# Substitutions in an antibody Fv against a DUF2249 protein

The target is a DUF2249 domain-containing protein from Deinococci, or possibly one domain of it.

Target sequence (residues named without a prefix): MGSRFLDNRGLEPPDPMIRTLEALEGMAPGEVLVIHNDRVPVYLLPQLADAGAEYQVEELPDGSARVRITKGA

Starting Fv (heavy chain H: and light chain L:, each numbered sequentially): VH: EVQLVESGGGLVQPGGSLRLSCAASGFTLSKSAMTWVRQAPGKGLEWVSVIKSDGLTKYADSVKGRFTISRHNSKNTLFLQMNSLRAEDTAVYYCARQGRFLYLDVWGQGTTVTVSS VL: DIQMTQSPSSLSASVGDRVTITCRASQSVSKLLNWYQQKPGKAPKLLIFAASRLKTGAPSRFSGSGSGTDFTLTISSLQPEDFATYYCQQSDYAFPWTFGQGTKLEIK

All structures and effects on binding described here are computed predictions, not measurements.

## Contacts from both chains

With the starting design as the incumbent, how does a variant carrying H:L102M and L:K31F fare?

Result: It ranks far worse and is dropped, with no reliable placement on the target. H:L102, in CDR-H3, rests against M17. L:K31, in CDR-L1, touches E12, makes a backbone hydrogen bond with P13 and forms a salt bridge with D15. Phenylalanine cannot supply that charge, a plausible cost, though either substitution could be responsible.

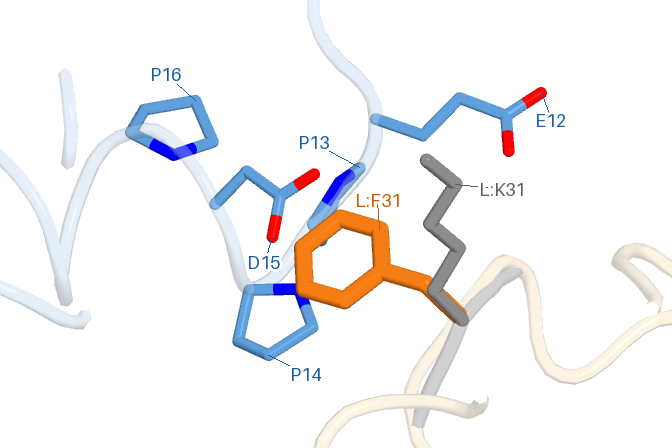
L:K31F near target residues E12 to P16, with the variant laid onto the earlier pose; the old side chain is gray, the new one orange and the target blue. The close-ups each come from a single predicted structure, whose polar contacts are dashed; the text counts only contacts that most of the models share.

What happens with H:L102A and L:Y93D together?

Result: The predicted loss is large, and the binding mode becomes uncertain. Alanine shortens the side chain that meets M17, while aspartate replaces the CDR-L3 ring lying against Y43. Less nonpolar contact may be the cause.

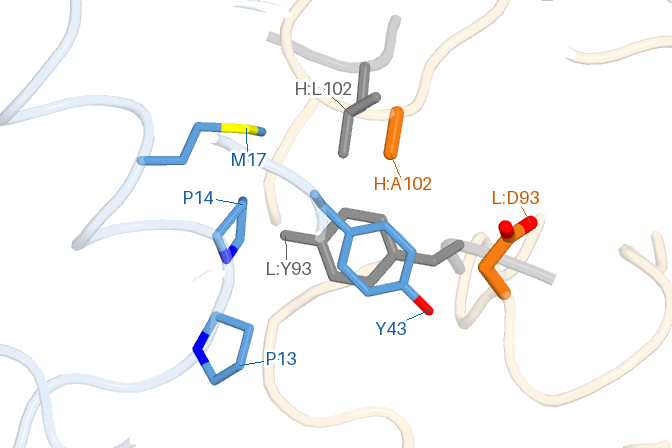
L:Y93D and H:L102A with P13, P14, M17 and Y43.

Does L:V29I make a difference?

Result: It is predicted to be harmless, ranking about level, and is not kept. Neither valine nor the slightly larger isoleucine makes lasting contact with the target from this CDR-L1 position.

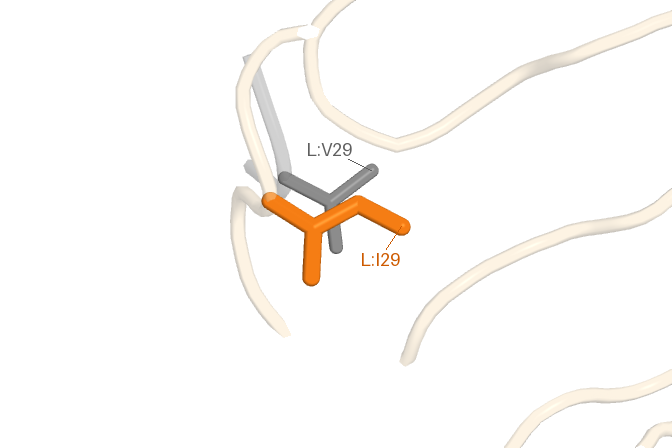
L:V29I, with no target residue close enough to draw.

## Around D15 and I18

How does L:R53L compare with the incumbent?

Result: This variant scores far below it and has no dependable pose. The CDR-L2 arginine forms a salt bridge with D15 and lies against I18, both on a target helix. Leucine could suit I18 but offers the carboxylate nothing, suggesting that the polar interaction matters.

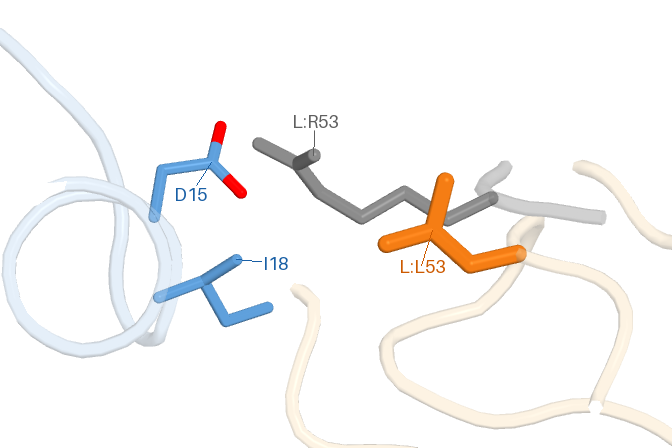
L:R53L beside D15 and I18.

What about L:V29I, L:L32F and L:R53Y in combination?

Result: The variant ranks worse. L:I29 stays out of contact, and L:F32 meets P13 and P14 as leucine does. L:Y53 touches I18 and D15 but trades the salt bridge for a hydrogen bond, while L:K31 presses closer to D15. A neutral hydroxyl may only partly replace the charge, although L:L32F could also contribute.

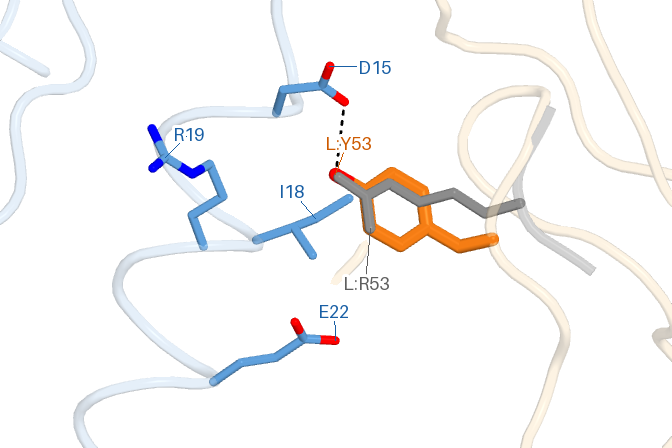
L:R53Y with D15, I18, R19 and E22.

## CDR-H3 against the helix

What is the effect of H:F101L alone?

Result: It is predicted to be very harmful, leaving no convincing docked arrangement. The phenylalanine ring spans I18, L21 and E22. Leucine is also hydrophobic, but its smaller, branched shape may cover that surface poorly.

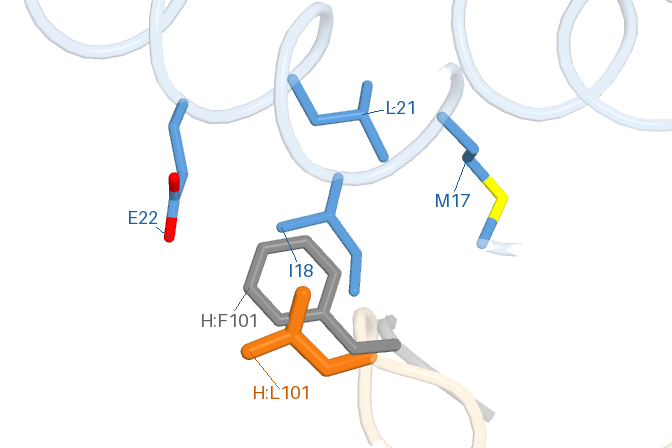
H:F101L near M17, I18, L21 and E22, with the variant laid onto the earlier pose.

How does H:F101L fare alongside H:R100Q and L:Y93F?

Result: The variant ranks far worse, again without a trustworthy pose. Besides the ring at H:101, it gives up the charge that pairs H:R100 with E25 and the hydroxyl of L:Y93. Since H:F101L alone causes a large predicted loss, little can be inferred about its companions.

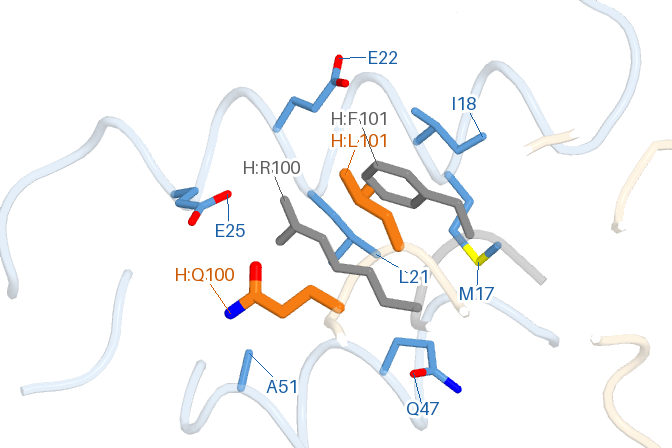
H:F101L and H:R100Q facing I18, L21, E22, E25 and Q47.

And with only H:R100Q and H:F101L?

Result: This pair also scores far below the incumbent, and its placement is unresolved. Keeping the tyrosine against Y43 does not make up for the altered CDR-H3.

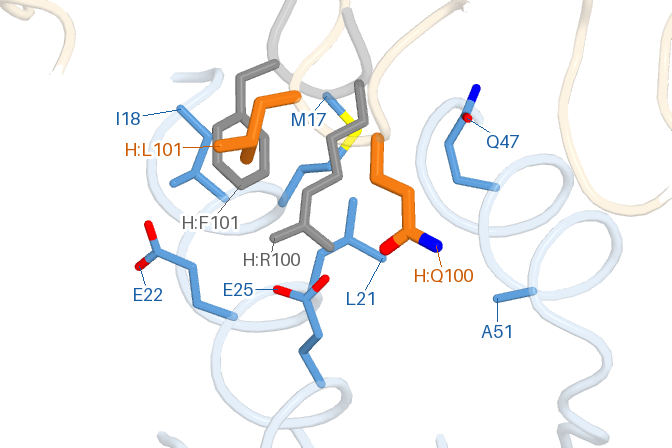
H:R100Q and H:F101L with M17, I18, L21, E22 and E25.

## The prolines and Y43

Where does L:L32M rank?

Result: It ranks better and becomes the incumbent. This CDR-L1 residue lies against the target's loop residues P13 and P14 both before and after. Flexible, unbranched methionine may fit the proline rings more closely, but the unchanged partners do not establish why it helps.

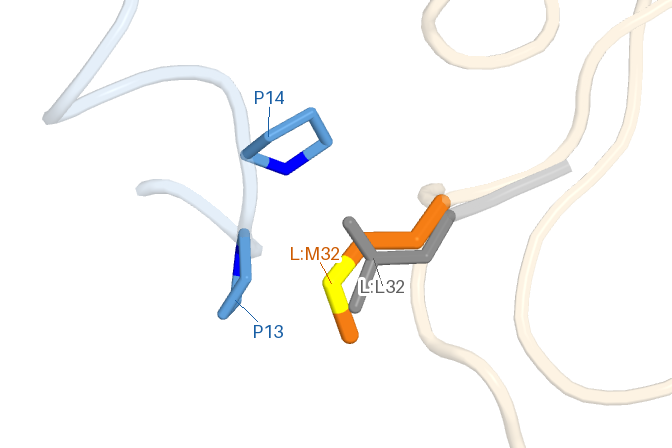
L:L32M against P13 and P14.

What follows from adding L:Y93M?

Result: The variant scores about level and is not adopted. Methionine preserves the contact with Y43, which now also touches L:M32 and hydrogen-bonds to L:D92, while H:F101 loses touch with E22. An aromatic ring appears to be optional at L:93.

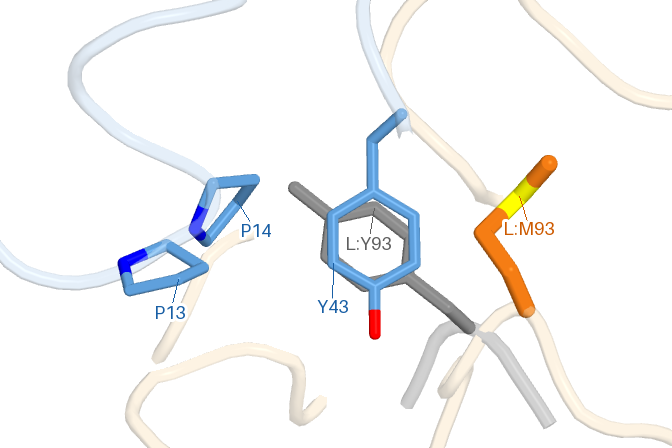
L:Y93M with P13, P14 and Y43.

How do L:F49L and L:Y93D perform?

Result: Together they bring a predicted loss. The framework residue L:F49 sits against I18, which leucine only grazes. L:D93 still meets Y43, and H:R100 draws closer to E25. Thinner cover over I18 could explain the outcome, as could a charge beside the Y43 ring.

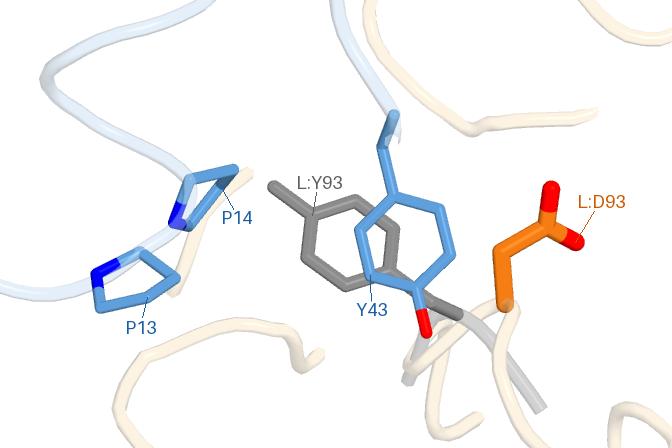
L:Y93D near P13, P14 and Y43.

## The helix and its flanks

What do H:F101L, H:L102A and L:S30N do as a set?

Result: They rank worse. H:L101 keeps I18 but loses L21 and E22, and H:A102 no longer reaches M17. L:N30 touches P13 as serine does. A new backbone hydrogen bond from H:R100 to Q47 and contact between L:Y93 and M17 apparently cannot offset the smaller side chains.

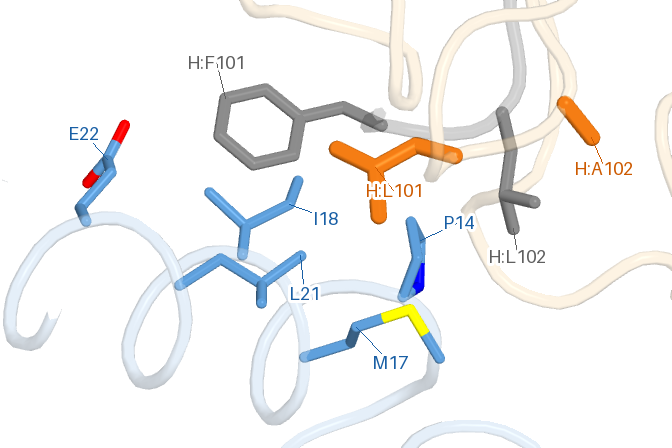
H:F101L and H:L102A with P14, M17, I18, L21 and E22.

How does a variant with H:S53N, L:S30K and L:R53E compare?

Result: It scores below the incumbent. H:N53 retains the CDR-H2 hydrogen bond to D50, and L:K30 still meets P13. L:E53, however, lets go of both D15 and I18, while L:K31 settles against D15. Putting a negative charge near an aspartate is the likeliest cause, though it is not tested alone.

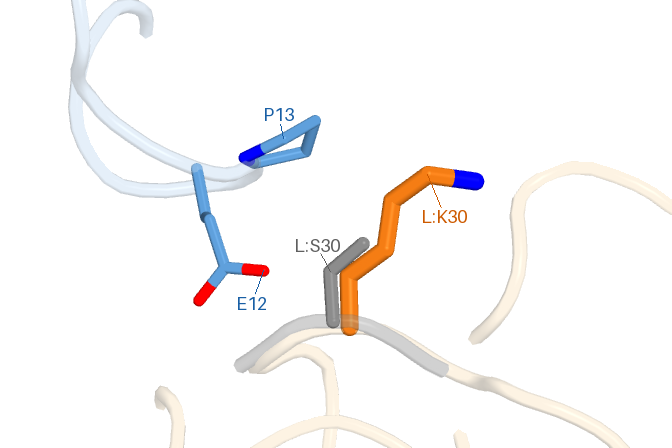
L:S30K beside E12 and P13.

What is the outcome of H:R100N with L:K31N?

Result: The variant ranks far worse and docks differently. H:N100 merely brushes L21, L24, E25, A51 and K71, while L:N31 leaves E12, P13 and D15 for I18. The salt bridges to E25 and D15 are both gone, suggesting that these charges help orient the Fv.

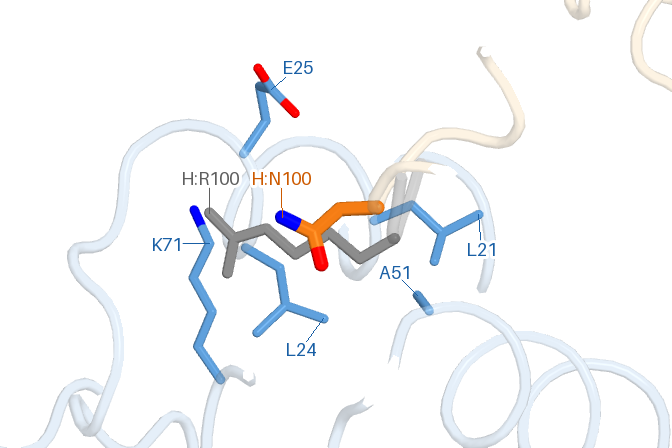
H:R100N near L21, L24, E25, A51 and K71, with the old binder laid onto the new pose.

## The surrounding loops and CDR-H3

Do H:L29F, H:L56S and L:F95Y change the ranking?

Result: They yield a predicted gain, and all three join L:M32 in the incumbent. None of these positions, in CDR-H1, CDR-H2 and CDR-L3 respectively, holds a persistent target contact before or after. An effect on loop shape is possible, but the contacts neither explain the gain nor single out a substitution.

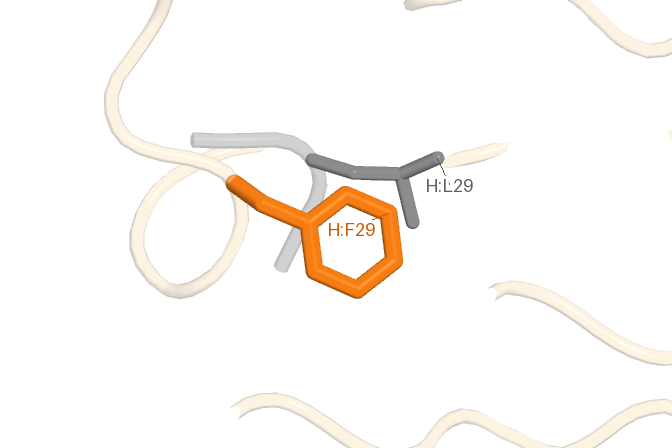
H:L29F, with no target residue near enough to show.

How does the pairing of H:F101N and L:K55Q fare?

Result: It scores above the incumbent and replaces it. H:N101 meets Q47 instead of I18, L21 and E22. Its neighbor H:R100 now lies against L21 and adds a salt bridge with E22, and H:K31 reaches D50. Position L:55, in CDR-L2, stays off the target.

The arginine thus takes over part of the ring's surface, perhaps because a small polar neighbor frees it in a way that leucine does not. Neither substitution is tried alone, so the credit belongs to the pair.

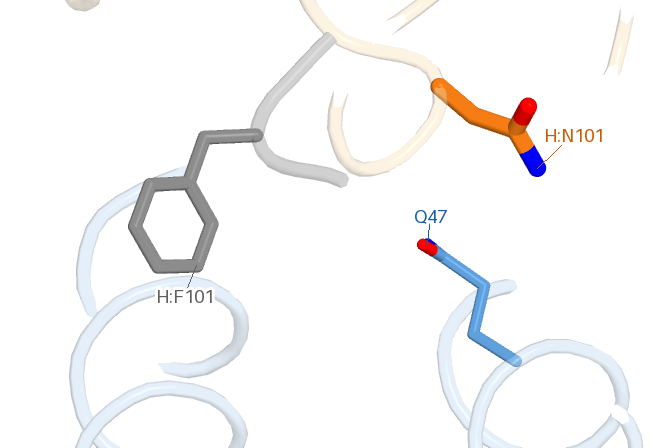
H:F101N beside Q47, with the old binder laid onto the new pose.

## The arginines facing the helix

What does L:R53Q do in this setting?

Result: It is predicted to be harmful. Glutamine only skims D15, I18 and E22, and the salt bridge disappears. H:R100 and L:K31 lean closer to E22 and D15 respectively, while L:Y93 loses a contact it has acquired with P13. Polarity alone seems unable to replace arginine's charge and reach.

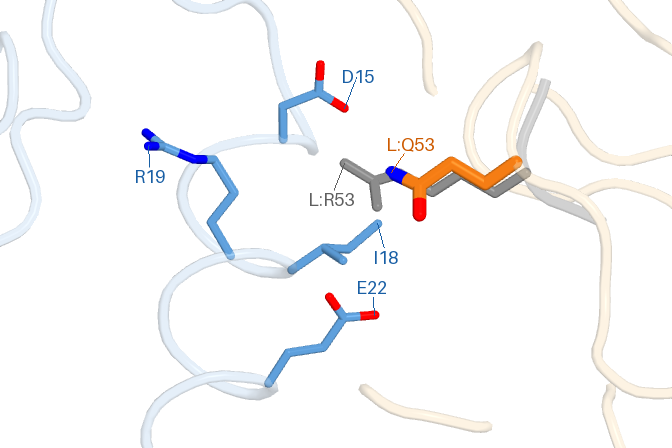
L:R53Q with D15, I18, R19 and E22.

How does H:R100L rank?

Result: It ranks worse. Leucine keeps the backbone hydrogen bond to Q47 but loses L21 and the salt bridges with E22 and E25. L:R53 picks up E22, yet H:K31, H:N101 and L:Y93 part from D50, Q47 and P13 respectively. The arginine appears to both pair with the acids and steady nearby contacts.

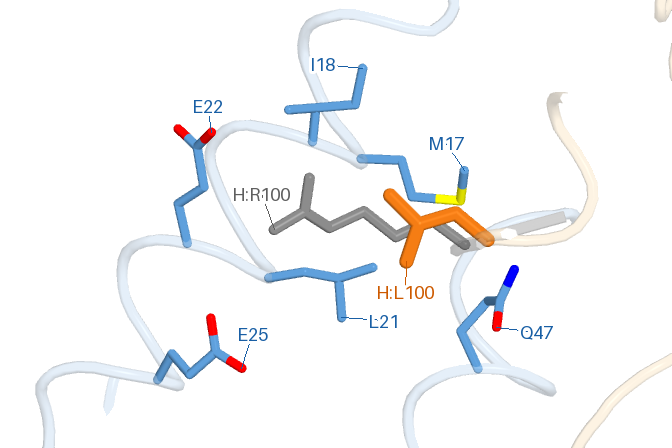
H:R100L facing I18, L21, E22, E25 and Q47.

## What this target wants from a binder

The best design carries H:L29F, H:L56S, H:F101N, L:L32M, L:K55Q and L:F95Y. It ranks far better than the start, with moderate confidence in its predicted interface.

Final sequences: VH: EVQLVESGGGLVQPGGSLRLSCAASGFTFSKSAMTWVRQAPGKGLEWVSVIKSDGSTKYADSVKGRFTISRHNSKNTLFLQMNSLRAEDTAVYYCARQGRNLYLDVWGQGTTVTVSS VL: DIQMTQSPSSLSASVGDRVTITCRASQSVSKMLNWYQQKPGKAPKLLIFAASRLQTGAPSRFSGSGSGTDFTLTISSLQPEDFATYYCQQSDYAYPWTFGQGTKLEIK

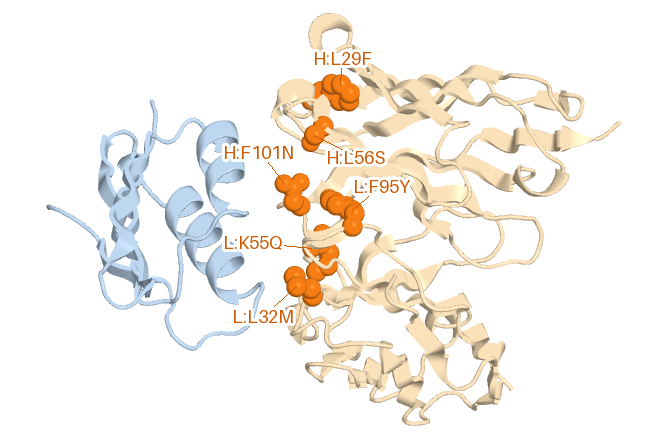
The final complex, with the target pale blue, the binder pale orange and side chains that differ from the start as orange spheres.

The predictions favor long, positively charged side chains opposite the acidic residues of the target helix: H:R100 for E22 and E25, and L:R53 and L:K31 for D15. Each arginine is supported by single substitutions, whereas L:K31 changes only in combinations.

Between those charges, the models favor nonpolar cover: H:L102 on P14, M17 and I18, L:F49 on I18, and methionine at L:32 on the prolines. L:93 accepts tyrosine or methionine against Y43. At H:101, asparagine accompanied by L:K55Q is preferred to phenylalanine. Hydrogen bonds from H:S53 to D50 and L:S67 to E12 complete the edges, though their worth is not isolated.

The predictions argue against removing or reversing the positive charges, and against leucine at H:101. Variants that shrink H:L102 or L:F49, or put aspartate at L:93, also rank worse, although always with other substitutions present.